The target is an endonuclease: MPDFVLIKKDGSKMYLELKGRFTASDRVKMKRIKKCYPTLDIRMVFQMGTNRITKVSKTTYMQWCAKEGILAYDCKGKPAHIPTEWLEELR

The starting binder is a nanobody, numbered sequentially along its chain: EVQLVESGGGLVQPGRSLTLSCAASGSISDIDLMGWYRQAPGKQRELVAAIILDILNYADSVKGRFTISRDNAKNSIYLQMNSLRPEDTALYYCARLGLADNFRLYWGQGTQVTVSS

This is the structural model for those sequences.
């Protein structure tokens, strides 16, 4: 369960899921969440979003999320943070 | 290693005030996303207030009564809780986004606030 919750300016919630490793189990979970709760605003924050979903795949974590319609941000190995665009949604 | 230590909880009567403090073991800055969450028995943990830069983010149930603040020189954030109500009774947690080498949320141990006659 994502534990970090913020309130957007319209009163709805933004949920953040931080990941260093984005496993097959995680990907199944995210697909199920989007199917069961299509309006839930859950976003991924990756430590290294250019990592590939499997060793043999060319698909990165960021590309996988984009295909699945899941908002995601790549911290590129920097400390955990969220992008300015998401911050502006909280004002 | 980042540690968060909450203090200032206690038993108070409705209508009174408390100030919670959260001291971080390492330096904090305005770009750190930090906040207060609370959990009452049998309920899910919920946002109370969060702070990053000049953004102050409050749950509707506490707007106008609670104020979050940051003092970077003391490596601390605070929660001023005014006009306390019995429904504010909960274990209050401090939280912070993690560092690159430990990419997770950091949580404190919590401080109990009990509002009762």

Every structure described here, and every gain, loss or tie in binding, is computed rather than measured.

## Step 1: L105→D

The binder's L105, in CDR3, rests against target D3 and F4. Computed against the starting design, L105→D is strongly negative for binding. No reliable binding mode emerges, probably because a carboxylate is repelled by D3 and covers the F4 ring poorly. The starting design remains the current lead.

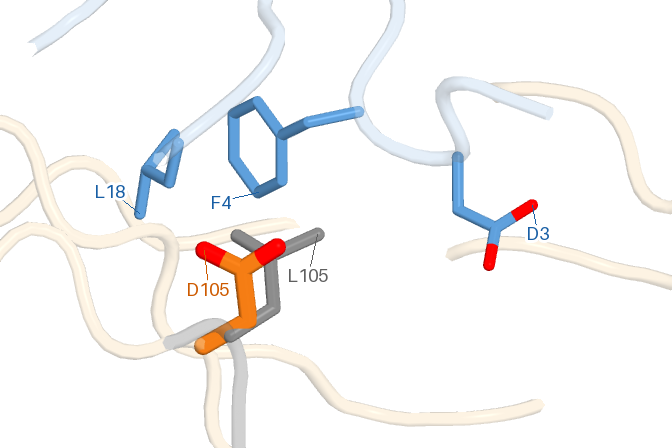
L105→D overlaid on the earlier pose near target D3, F4 and L18, with the old side chain gray, the new one orange and target residues blue. These views use one predicted model apiece and draw its polar contacts as dashes; the description keeps to bonds found in a majority of the models.

## Step 2: I55→W

In CDR2, I55 touches target L87 and R91. The prediction for I55→W is that binding is sharply down. The binder cannot be placed with confidence, suggesting that an indole is too bulky here.

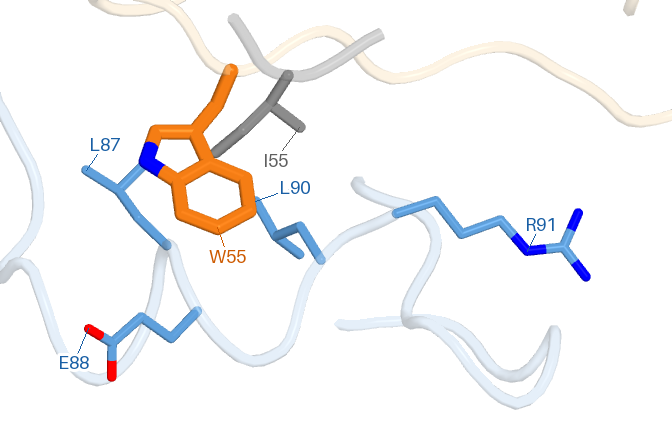
I55→W beside target L87, E88, L90 and R91.

## Step 3: L53→R, D101→G and L105→F

In CDR2, L53 grazes target L87. In CDR3, D101 has no lasting partner, while L105 meets target D3 and F4. After these changes, the binder is predicted to hold on more tightly, and it becomes the current lead.

F105 keeps the leucine's contacts and adds target L16 and L18. R53 only brushes target T84 and L87, G101 stays free, and binder G98 loses its backbone hydrogen bond to target A80. Broader hydrophobic coverage by the ring is a plausible cause, but no change is tested alone.

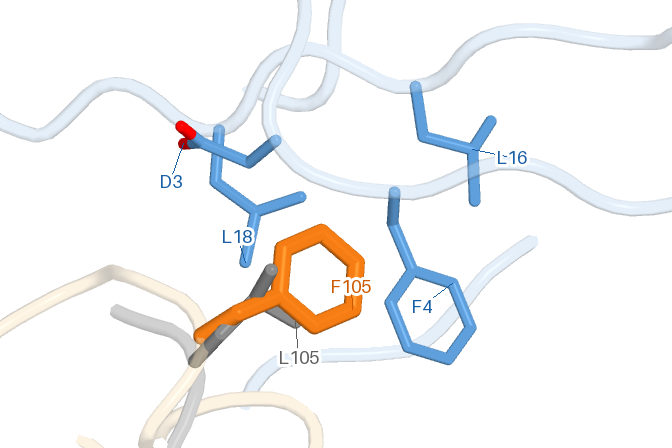
L105→F beside target D3, F4, L16 and L18.

## Step 4: N57→W, L97→W and F103→H

N57, in CDR2, lies against target I7 and hydrogen-bonds to its backbone. In CDR3, L97 touches target L18, A80 and H81, and F103 nestles among target L18, K19, V45, F46, Q47, C75 and A80. Computed against the current lead, the trio is strongly negative for binding. No credible complex forms. Crowding, a lost hydrogen bond or a more polar ring at 103 could each be responsible.

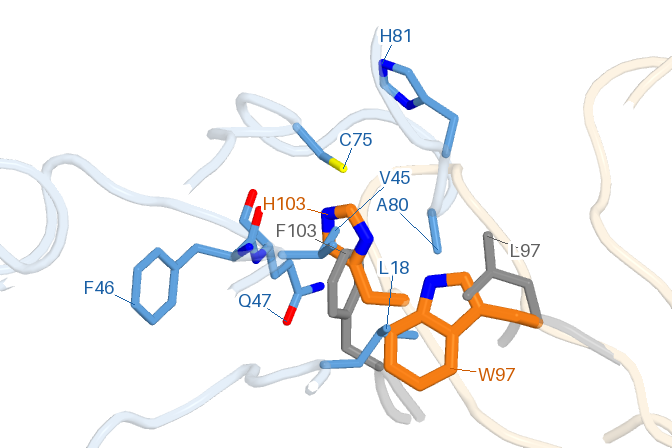
F103→H and L97→W overlaid on the earlier pose near target L18, F46, A80 and H81.

## Step 5: N57→P

This change replaces only the binder asparagine that bonds to the backbone of target I7. The call for N57→P is that predicted binding is far down. The variant finds no dependable pose. Proline lacks the side-chain amide needed for that bond and may also distort the binder's backbone.

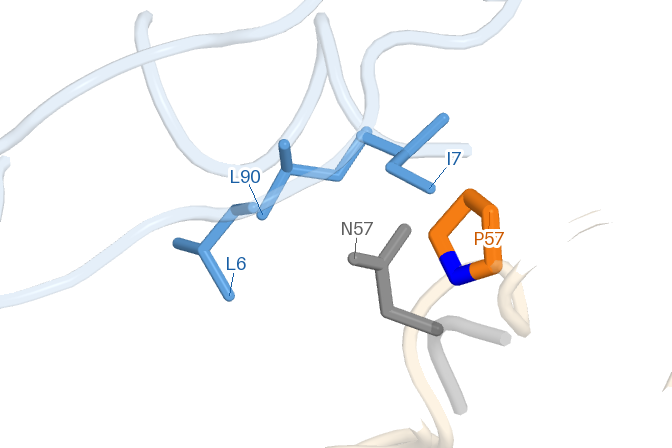
N57→P overlaid on the earlier pose near target L6, I7 and L90.

## Step 6: L97→N

The binder's L97 contacts target L18, A80 and H81. After L97→N, the binder is expected to grip more tightly than the current lead, and the change is kept.

N97 retains only A80. Binder L33 shifts from target L6 to I82, and binder I52 picks up L6. A polar residue may let the neighbouring loops settle better, though the contacts at 97 do not themselves explain the gain.

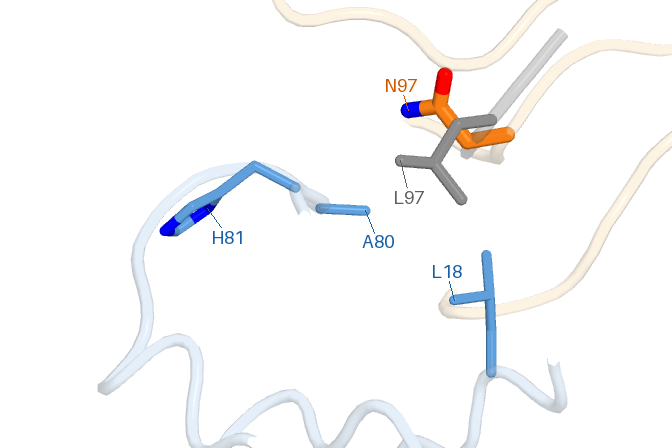
L97→N beside target L18, A80 and H81.

## Step 7: A95→Y

A95, at the base of CDR3, sits against target F4. Computed against the current lead, A95→Y is strongly negative for binding. Tyrosine still meets F4, but binder L33, I52 and W107 lose target I82, L6 and D3, respectively. The large ring probably wedges the surfaces apart.

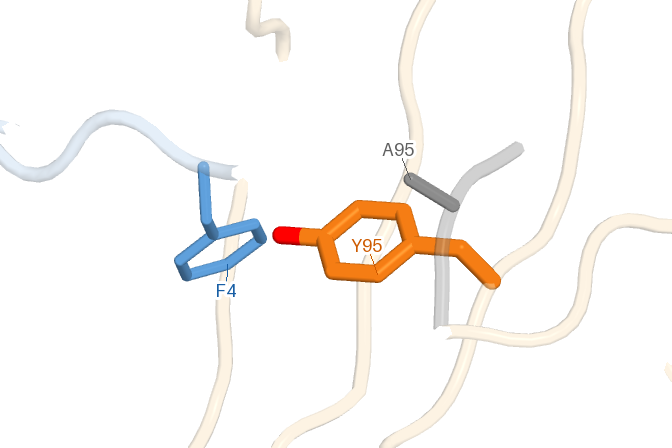
A95→Y beside target F4.

## Step 8: A95→V

The same binder alanine, next to target F4, now becomes valine. The prediction for A95→V is that binding is flat, and the current lead keeps alanine.

V95 touches F4. Binder A50 gains target F4 and binder F105 gains target D3, while binder I52 and W107 lose target L6 and D3. Modest bulk seems tolerable, with gains and losses cancelling.

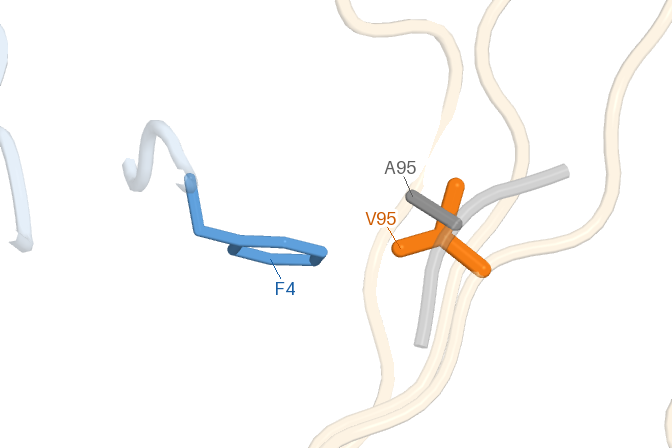
A95→V beside target F4.

## Step 9: L33→V, M34→W and R104→Y

In CDR1, L33 lies against target F4 and I82, and M34 skims F4. In CDR3, R104 just reaches target L18. After these changes, the binder is predicted to hold on far more loosely than the current lead. Its placement becomes uncertain. Disturbed packing around F4 is one possibility, but the three effects cannot be separated.

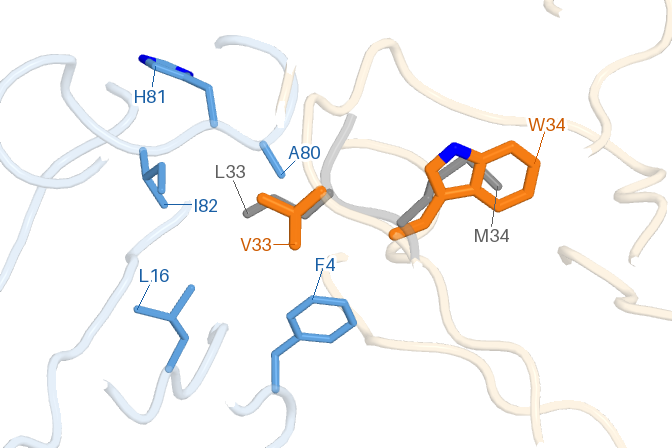
L33→V and M34→W near target F4, L16 and I82.

## Step 10: L56→I, N97→L and F105→L

L56, in CDR2, makes no persistent contact. Binder N97 touches target A80, and F105 covers target F4, L16 and L18. Computed against the current lead, this set is strongly negative for binding.

I56 remains unengaged. L97 regains target L18, L105 reaches only target D3 and F4, and binder L33 and W107 lose target I82 and D3. The two restored leucines are the likely cause, in keeping with steps 3 and 6.

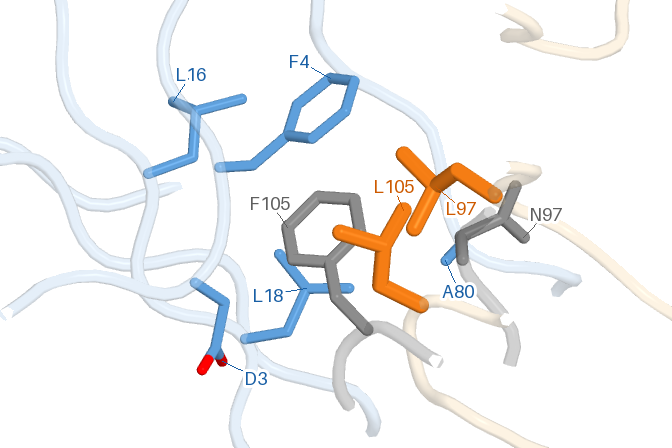
F105→L and N97→L near target F4, L16, L18 and A80.

## Step 11: F103→V

The binder's F103 fills the target pocket that includes L18, F46, C75 and A80. The call for F103→V is that predicted binding is steeply down. No convincing pose remains. Valine is also hydrophobic, so the pocket apparently needs the reach or flat shape of the ring.

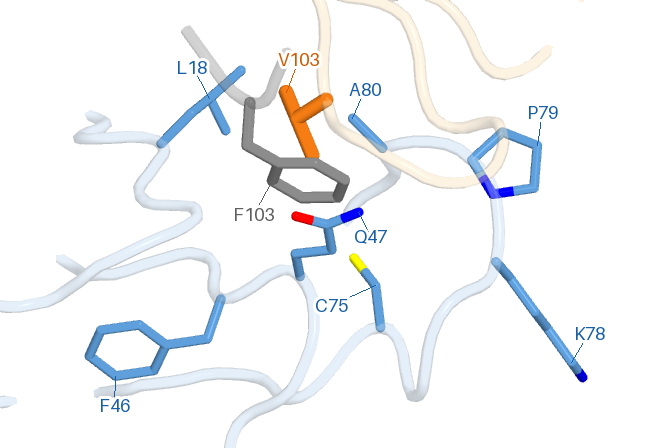
F103→V overlaid on the earlier pose near target L18, F46, Q47, C75 and A80.

## Step 12: R53→Q, A59→V and F105→Y

In CDR2, R53 and A59 lightly touch target L87 and I7, respectively, while CDR3's F105 covers target F4, L16 and L18. After these changes, the modelled hold is much looser than the current lead's.

Q53 and V59 remain marginal. Y105 exchanges target L16 for D3. Binder I31 gains target P79, but L33 and W107 lose target I82 and D3. The hydroxyl may suit the nonpolar patch poorly, although its effect is not isolated.

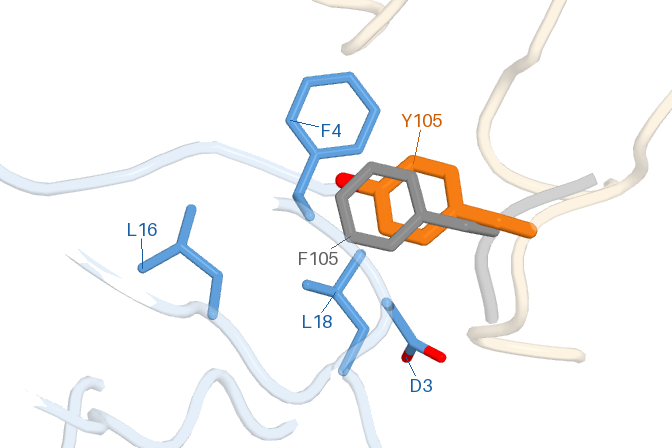
F105→Y beside target D3, F4, L16 and L18.

## Step 13: I55→W

In the current lead, I55 rests on target L87, L90 and R91. Computed in this setting, I55→W is strongly negative for binding. W55 finds no stable contact, and binder L33 loses target I82. As in step 2, the indole seems unable to fit where isoleucine does.

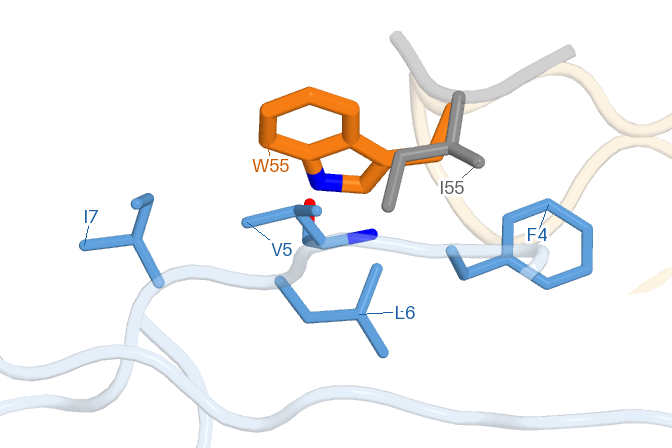
I55→W with the old binder overlaid on the new pose, showing target F4, V5, L6 and I7.

## Step 14: F105→D

The binder's F105 spans target F4, L16 and L18. The prediction for F105→D is that binding is far below the current lead's. No well-defined complex results. As in step 1, the likely problem is a negative charge on a hydrophobic patch beside target D3.

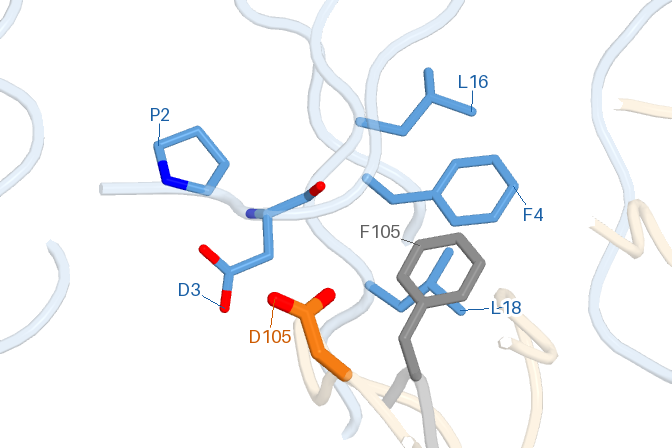
F105→D overlaid on the earlier pose near target D3, F4, L16 and L18.

## Step 15: N57→Y

The binder's N57 touches target L6 and I7 and bonds to the I7 backbone. After N57→Y, the binder is expected to hold on much more loosely than the current lead. It has no settled pose. Tyrosine can form hydrogen bonds, but is probably too long to reproduce this one.

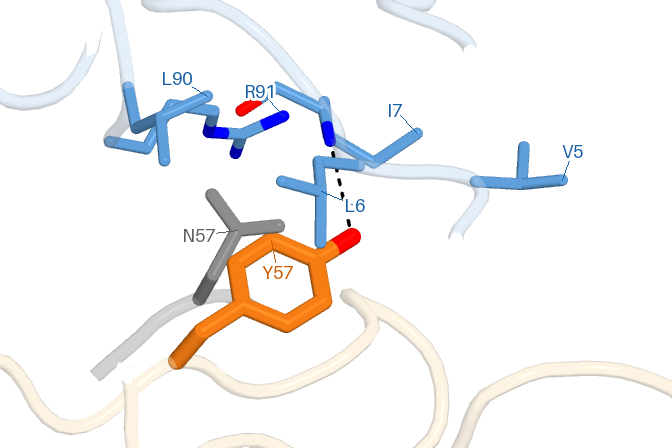
N57→Y near target L6, I7, L90 and R91.

## Step 16: I31→N

I31, in CDR1, grazes target P79, A80 and H81. Computed against the current lead, I31→N is positive for binding, and the change is kept.

N31 only brushes A80 and H81. Elsewhere, binder N57 gains a hydrogen bond to the backbone of target R91, the backbone of binder A100 bonds to target Q47, and binder I55 loses target L87. A polar residue may suit this rim position, though the local contacts do not explain the distant shifts.

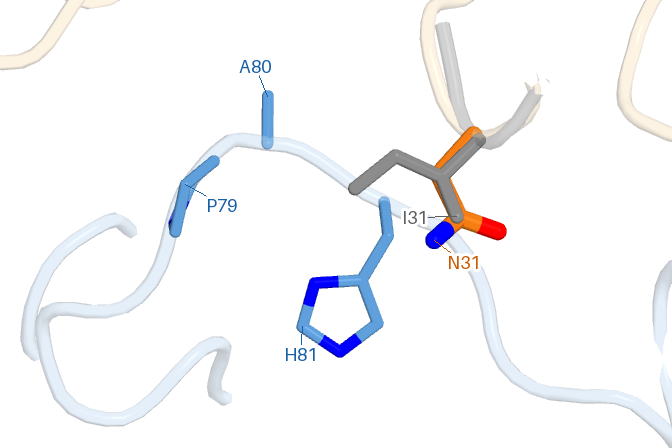
I31→N beside target P79, A80 and H81.

## What this target wants

The best design carries I31→N, L53→R, L97→N, D101→G and L105→F, and is predicted to bind far better than the start.

Its sequence is: EVQLVESGGGLVQPGRSLTLSCAASGSISDNDLMGWYRQAPGKQRELVAAIIRDILNYADSVKGRFTISRDNAKNSIYLQMNSLRPEDTALYYCARNGLAGNFRFYWGQGTQVTVSS

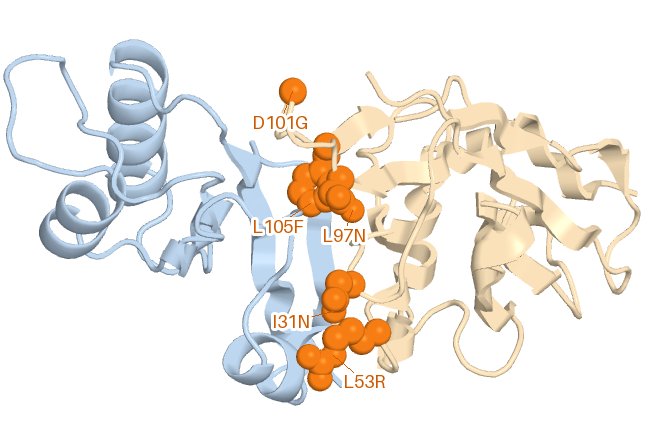
The final complex, with the target pale blue, the binder pale orange and side chains that differ from the start as orange spheres.

The predictions favor two phenylalanines in the binder's CDR3. F103 fills the pocket around target L18, F46 and C75 while its backbone bonds to target K19 and G20, and F105 covers target F4, L16 and L18. Binder L33, Y37 and a small residue at 95, alanine or valine, further enclose F4.

In CDR2, they favor asparagine at 57 to bond with the target backbone and a compact aliphatic residue at 55 beside target L90. At binder positions 31 and 97, near target A80, asparagine is preferred to the original hydrophobic residues.

They argue against aspartate at binder position 105, valine at 103, large aromatics at 55 or 95, and proline or tyrosine at 57.